# A nanobody against a Cytophagales glyoxalase

Target, a glyoxalase from Cytophagales (possibly a single domain): MSRLHAYLTFNGNCREAMTFYHSCFGGKIQFQTIGDSPLGNKLDPEMRQYILQASISTDHFTLMGTDMVGENDLMQGNAISIWVECKSKNELYTYYQKLAEKGEARQPVEQTFSGALLGGLTDQFEKHWLFHWRA

Starting nanobody (VHH): QWQLVESGGGLVQAGGSLRLSCTASGFTFSNNHMGWYRQTAGNEREWVAFINTGGSTNYADSVKGRFTISRDNAKNTVYLQMNSLKPEDTAVYYCATVRIRLGIVKAYWGQGTPVTVSS

Predicted starting complex, target first:
Amino acid sequence: MSRLHAYLTFNGNCREAMTFYHSCFGGKIQFQTIGDSPLGNKLDPEMRQYILQASISTDHFTLMGTDMVGENDLMQGNAISIWVECKSKNELYTYYQKLAEKGEARQPVEQTFSGALLGGLTDQFEKHWLFHWRA
Amino acid sequence: QWQLVESGGGLVQAGGSLRLSCTASGFTFSNNHMGWYRQTAGNEREWVAFINTGGSTNYADSVKGRFTISRDNAKNTVYLQMNSLKPEDTAVYYCATVRIRLGIVKAYWGQGTPVTVSS
């Protein structure tokens, strides 16, 4: 069965960002670096640390990341947000608070007309998130 | 369209000096880490020196204290000052940069400039 994942690009700080997301969501984190490839054996040690692919796998979702190096400036945009359907009110508030730290709480957590909770933010790595919960 | 052009190689006696240059075009030079590599006949290329976008440098043990990498972002040029040259430094010298996008890594190389150090 086909699956859809978020695949996030970073300006060389993918390890820092994905480690932060892992501290928020839990799960299993994995990194594949330039140093893990045959090309990496011939490169400067600093270059070997850049992330080709990172993943966080939980029981419910996979979040992926990669570094962009030696390219035009990364453009974050404003058109895409990652929607997280939370299991509980407490989980929603916990995720929102953790991810908003050093970020921008653009849409405070509020109750919708139907009684659901929704909050939106841009995190310290300039990624956009929506957290939703409904009973 | 990314291009790197080395120059400054040649024949020099042991103990002598050479300065290699590498001029870049087709990309935003100031956003790229730059490196020097060398290759002797029958062997794989080996890393020699590295300079990041902020100007921090690193060197292979075999050249520390003898070689200096530097960059001039206004001229899109990276340099390798090679002092106290030894016959073991004889090689074709390449400059290179690395691009990473969407999990794909590419290395871009110049044509190489030969350096011969005679005893």

The site on the target combined a hydrophobic patch (Ile34, Leu39, Leu43, Met47, Tyr50 and Leu52) with a strand running from Thr66 to Val69. Acidic target residues bordered it, Asp44 and Glu46 in one stretch and Glu71 and Asp73 in the loop after the strand. Numbering is sequential along each chain and follows no antibody scheme.

All structures and outcomes were computational predictions, not measurements.

## CDR2 and CDR3 across the site

Step 1 paired Phe50Met with Arg99Thr. In the starting binder, Phe50 of CDR2 lay against target Asp44, Glu46 and Met47, and Arg99 of CDR3 formed a salt bridge with target Glu71. The swaps were predicted to destabilize the complex greatly. No reliable bound arrangement emerged. Losing the aromatic face, the charge pair or both may have been responsible.

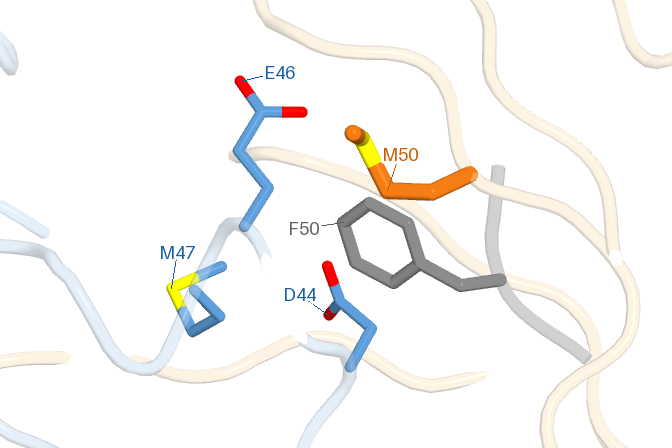
Phe50Met beside target Asp44, Glu46 and Met47, with the old side chain gray, the new one orange and the target's residues blue. Each close-up shows one of several predicted models, with close polar atoms joined by dashes; the description keeps to bonds found in a majority of the models.

Step 2 made the single swap Ile100Leu. The binder's Ile100 sat among target Ile34, Tyr50, Leu52 and Val69, with a backbone-to-backbone hydrogen bond to Val69. Relative to the current lead, still the starting design, the swap made the predicted interaction much weaker. The variant could not be placed with confidence. Leucine branches one carbon farther out than isoleucine, and that shape perhaps fitted poorly with the rest of CDR3 as it stood.

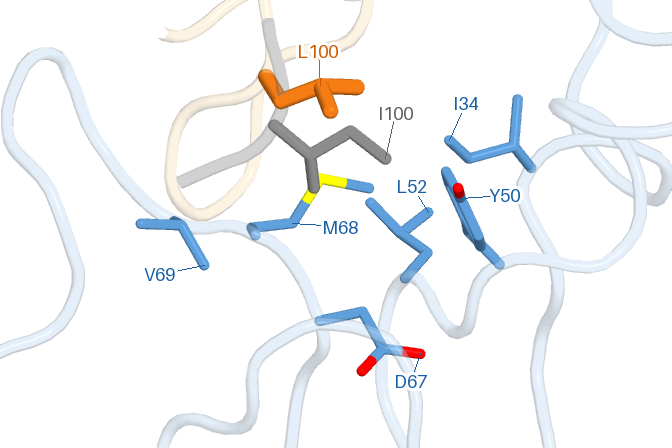
Ile100Leu among target Ile34, Tyr50, Leu52 and Asp67 to Val69.

Step 3 combined Leu102Trp and Ala107Leu. The binder's Leu102 only grazed target Tyr7, Thr9 and Thr66, while Ala107 rested on target Leu39. Predicted binding worsened sharply. The pose was too uncertain to give new contacts. Added bulk may have displaced the loop, though neither swap could be blamed separately.

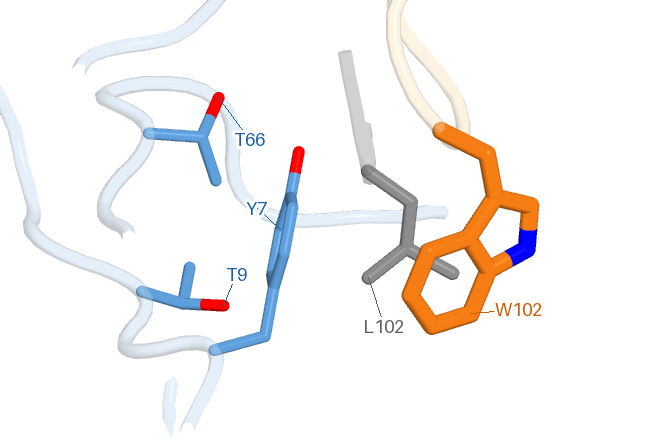
Leu102Trp near target Tyr7, Thr9 and Thr66.

Step 4 tried Val98Tyr, where the binder's valine touched target Leu43 and Met47. Versus the current lead, the variant was predicted to be the weaker binder. It had no dependable pose, but a long ring with a polar tip plausibly suited this hydrophobic spot less than compact valine did.

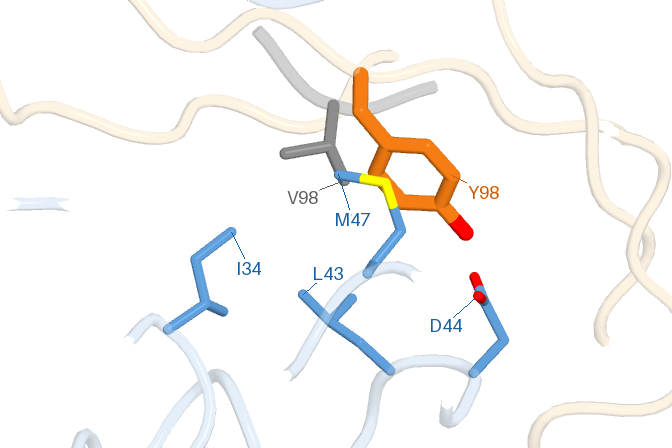
Val98Tyr with target Ile34, Leu43, Asp44 and Met47.

Step 5 introduced Arg101Tyr. The binder's arginine lay along target Glu71 and formed a salt bridge with it. The variant's predicted affinity increased, and it became the current lead. Tyr101 now leaned on target Met68. Aromatic rings pair well with methionine, and this contact may have been worth more than a salt bridge competing with water.

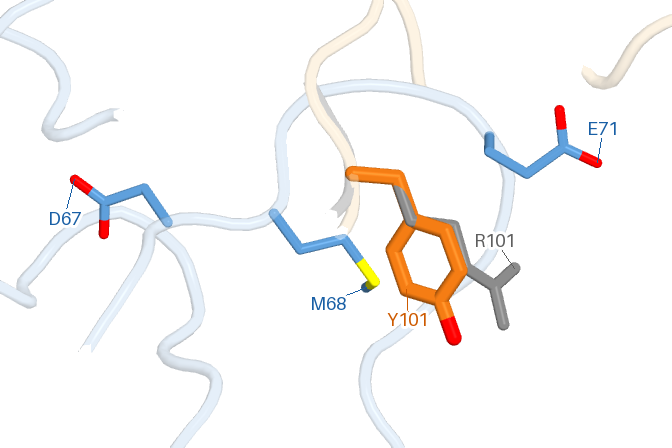
Arg101Tyr beside target Asp67, Met68 and Glu71.

## CDR2 and CDR1 around target Met47

Step 6 brought Asn52His and Asn58Thr into CDR2. In the current lead, Asn52 hydrogen-bonded to target Glu46, and Asn58 just brushed target Pro45. The pair was predicted to stabilize the complex and was carried forward with Tyr101.

His52 hydrogen-bonded to target Asp44 and Glu46 and lay against Glu46 and Met47, while Thr58 touched and hydrogen-bonded to target Asp44. Elsewhere, binder Asn31 gained a hydrogen bond to target Asp73, and binder Tyr37 moved from target Leu43 to Lys42, bonding to its backbone. Binder Phe50 and Val98 lost touch with target Glu46 and Leu43, respectively. Donors that also offered packing surface probably suited this acidic stretch, though the credit could not be divided between them.

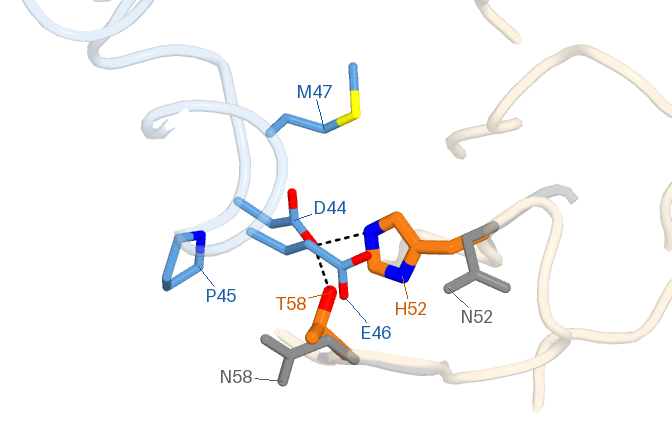
Asn52His and Asn58Thr along target Asp44, Pro45, Glu46 and Met47.

Step 7 tested His33Tyr in CDR1. The binder's histidine rested against target Met47 and Tyr50 and hydrogen-bonded to the latter. Relative to the current lead, the swap made the modelled interaction weaker. Tyr33 kept those contacts and reached target Val69, and binder Asn32 gained a hydrogen bond to the backbone of target Gly70. However, binder Asn31 lost target Asp73, and binder Ile100 lost target Tyr50. The larger ring may have gained its reach at its neighbours' expense.

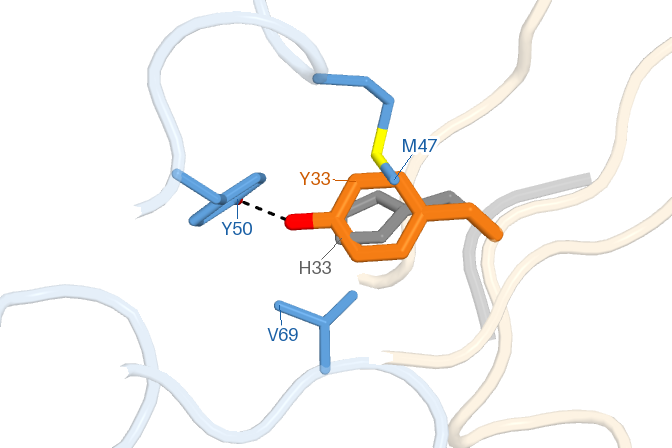
His33Tyr beside target Met47, Tyr50 and Val69.

## The hydrophobic patch and the adjoining strand

Step 8 paired Ile100Leu with Val105Leu. Both old binder residues touched target Ile34 and Leu52, and Ile100 also met target Tyr50 and Val69, bonding to the Val69 backbone. The computed verdict was that binding worsened greatly. Leu100 touched only target Ile34 and Met68 and lost the backbone bond, while Leu105 skimmed target Leu39 and Leu43. Binder Gly103 also lost its hydrogen bond to target Thr66, and binder Trp47 left target Lys42. In this setting, the leucines seemed to shift CDR3 out of alignment with the strand.

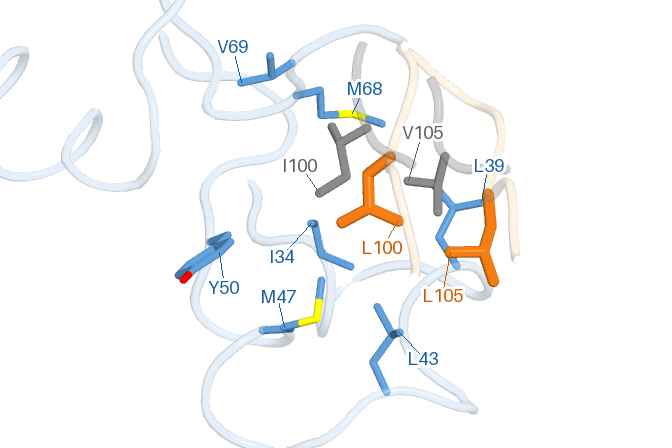
Ile100Leu and Val105Leu with target Ile34, Leu39, Leu43, Met47, Tyr50, Met68 and Val69.

Step 9 combined Phe50Leu, Gly103Asn and Ala107Ser. In the current lead, Phe50 covered target Leu43, Asp44 and Met47, the Gly103 backbone hydrogen-bonded to target Thr66, and Ala107 had no lasting contact. The swaps were predicted to destabilize the complex severely. No trustworthy pose remained. As in step 1, the ring at binder position 50 was gone, but losing glycine's backbone freedom could have mattered as much.

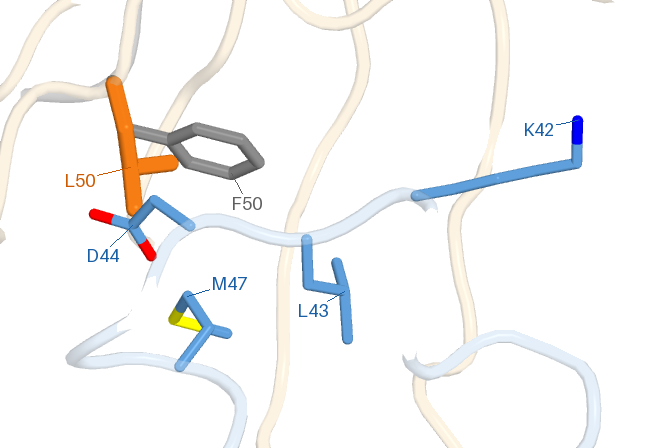
Phe50Leu, with the variant laid onto the earlier design's pose, near target Lys42, Leu43, Asp44 and Met47.

Step 10 made the swaps Arg99Gly, Tyr101His and Gly103Ala. The binder's Arg99 was salt-bridged to target Glu71, Tyr101 lay on target Met68, and Gly103 bonded to target Thr66. Versus the current lead, this variant was expected to bind more weakly. Gly99 hardly reached target Val69, His101 turned to target Glu71, and Ala103 made only glancing contacts without the hydrogen bond. Binder Val98 regained target Leu43, but binder Arg45 lost a backbone hydrogen bond to target Lys42. Any of these losses might have contributed.

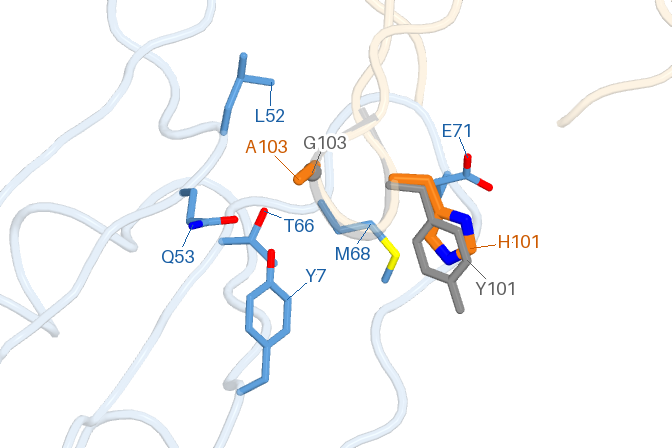
Gly103Ala and Tyr101His with target Tyr7, Leu52, Gln53, Thr66, Met68 and Glu71.

## CDR1 and the edges of the site

Step 11 combined Asn32Gly, Ser56Gly and Leu102Ile. The binder's Asn32 touched target Gly70, Ser56 hydrogen-bonded to target Glu46, and Leu102 sat loosely by target Tyr7, Thr9 and Thr66. The variant's predicted affinity decreased steeply. Neither glycine held a contact, and Ile102 stayed peripheral. Binder His33 lost its hydrogen bond to target Tyr50, and the framework loosened around target Lys42, despite new packing elsewhere. The glycines may have removed useful contacts and made their loops more mobile, though no swap was isolated.

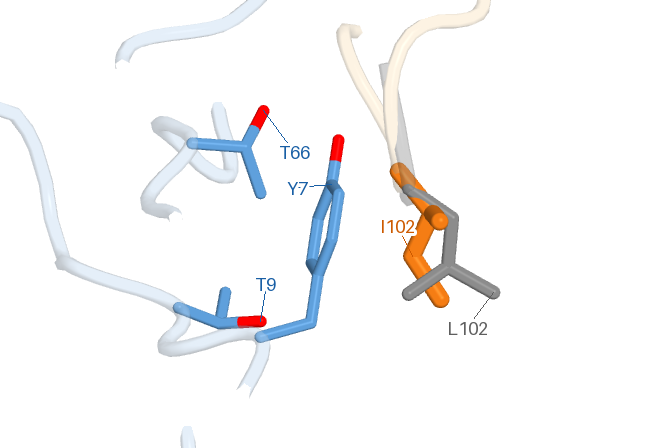
Leu102Ile near target Tyr7, Thr9 and Thr66.

Step 12 paired His33Ser with Tyr101Gly. The binder's His33 engaged target Met47 and Tyr50, and Tyr101 covered target Met68. Relative to the current lead, the swaps made the computed interaction far weaker. Ser33 scarcely reached target Met47, and Gly101 only brushed target Asp67. Binder Asn31, Trp47 and Phe50 also lost contacts, suggesting that removing both rings loosened the wider interface.

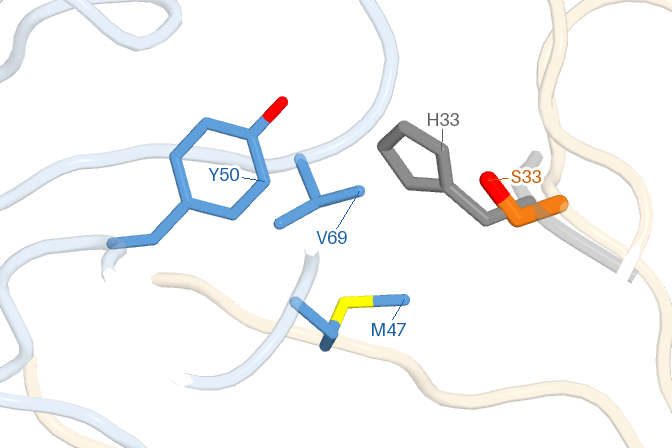
His33Ser beside target Met47, Tyr50 and Val69.

Step 13 paired His33Ser with Leu102Ser, replacing the binder's histidine on target Met47 and Tyr50 and its leucine at the fringe of target Tyr7, Thr9 and Thr66. Predicted binding worsened by a wide margin. The bound geometry was unresolved, so contacts offered no explanation. Sharing His33Ser with step 12 cast suspicion on that swap, although it was not tested alone.

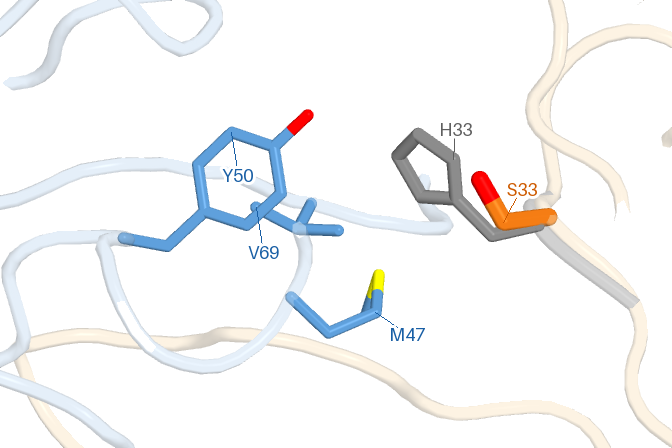
His33Ser, with the variant laid onto the earlier design's pose, near target Met47, Tyr50 and Val69.

Step 14 tried Thr28Gln, where the binder's threonine lightly touched target Asn72. Versus the current lead, the variant was predicted to be about as good a binder, and the swap was not kept. Gln28 only grazed target Asn72 and Asp73. Exchanging polar residues at the rim probably changed little.

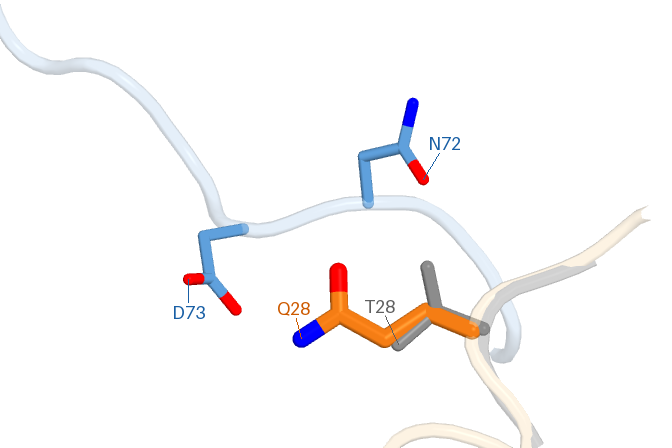
Thr28Gln near target Asn72 and Asp73.

## CDR3 on the hydrophobic patch

Step 15 combined Ile100Leu, Val105Leu and Ala107Ile. The binder's Ile100 lay among target Ile34, Tyr50, Leu52 and Val69, Val105 touched target Ile34 and Leu52, and Ala107 lacked a regular partner. The variant's predicted affinity increased, and it became the current lead.

Leu100 nestled against target Ile34, Leu52, Asp67 and Val69 and kept the backbone bond to Val69. Leu105 met target Ile34 and Leu39, and Ile107 reached target Leu43. Binder Gly103 and Trp47 again lost their links to target Thr66 and Lys42, so those were apparently dispensable. Only Ala107Ile separated this variant from step 8, and in that background it turned a large predicted loss into a gain. Its contact with target Leu43 may have braced CDR3 so that both leucines could settle.

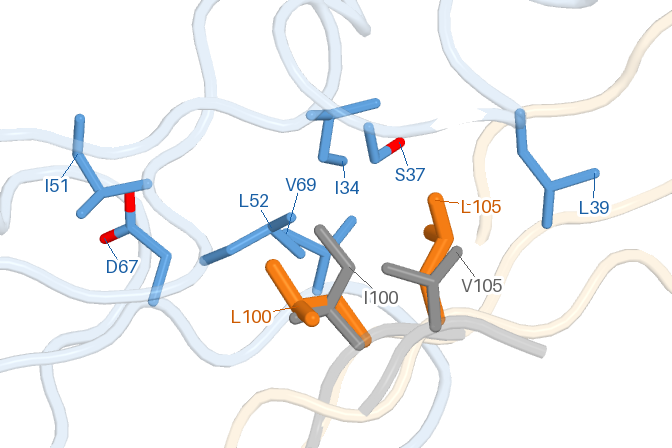
Ile100Leu and Val105Leu with target Ile34, Ser37, Leu39, Ile51, Leu52, Asp67 and Val69.

## The whole interface

The best design came from step 15 and carried Asn52His, Asn58Thr, Ile100Leu, Arg101Tyr, Val105Leu and Ala107Ile. Its interface was modelled with confidence, and it was predicted to bind far better than the start.

Final nanobody: QWQLVESGGGLVQAGGSLRLSCTASGFTFSNNHMGWYRQTAGNEREWVAFIHTGGSTTYADSVKGRFTISRDNAKNTVYLQMNSLKPEDTAVYYCATVRLYLGILKIYWGQGTPVTVSS

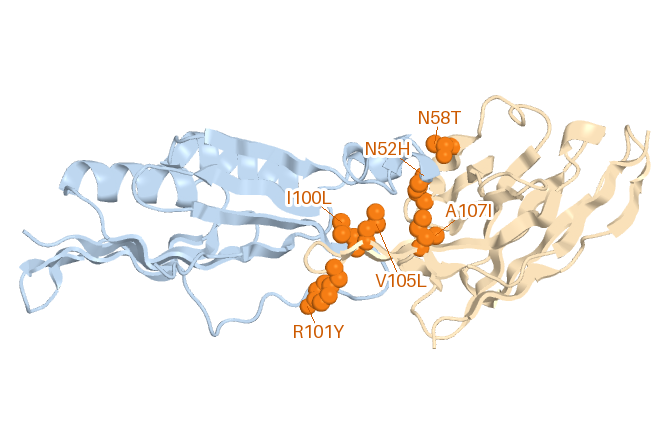
The whole final complex, with the target pale blue, the binder pale orange and the side chains that differ from the start as orange spheres.

The predictions favored a CDR3 that laid aliphatic side chains on the target's hydrophobic patch while keeping the backbone bond from binder position 100 to target Val69. The binder's Leu100, Leu105 and Ile107 worked as a set, alongside a compact Val98 on target Met47 and an aromatic Tyr101 on target Met68. At target Asp44 and Glu46, they favored hydrogen-bond donors, supplied by binder His52, Ser56 and Thr58. Rings carried much of the rest, with binder His33 on target Met47 and Tyr50, and binder Tyr37, Trp47 and Phe50 along target Lys42 to Met47.

The predictions disfavored tyrosine at binder positions 33 and 98, and Leu100 without the accompanying swaps at 105 and 107. Less certainly, since those swaps came in groups, they also argued against removing the rings at binder positions 33, 50 and 101, replacing Gly103, or trimming contacting loop residues to glycine.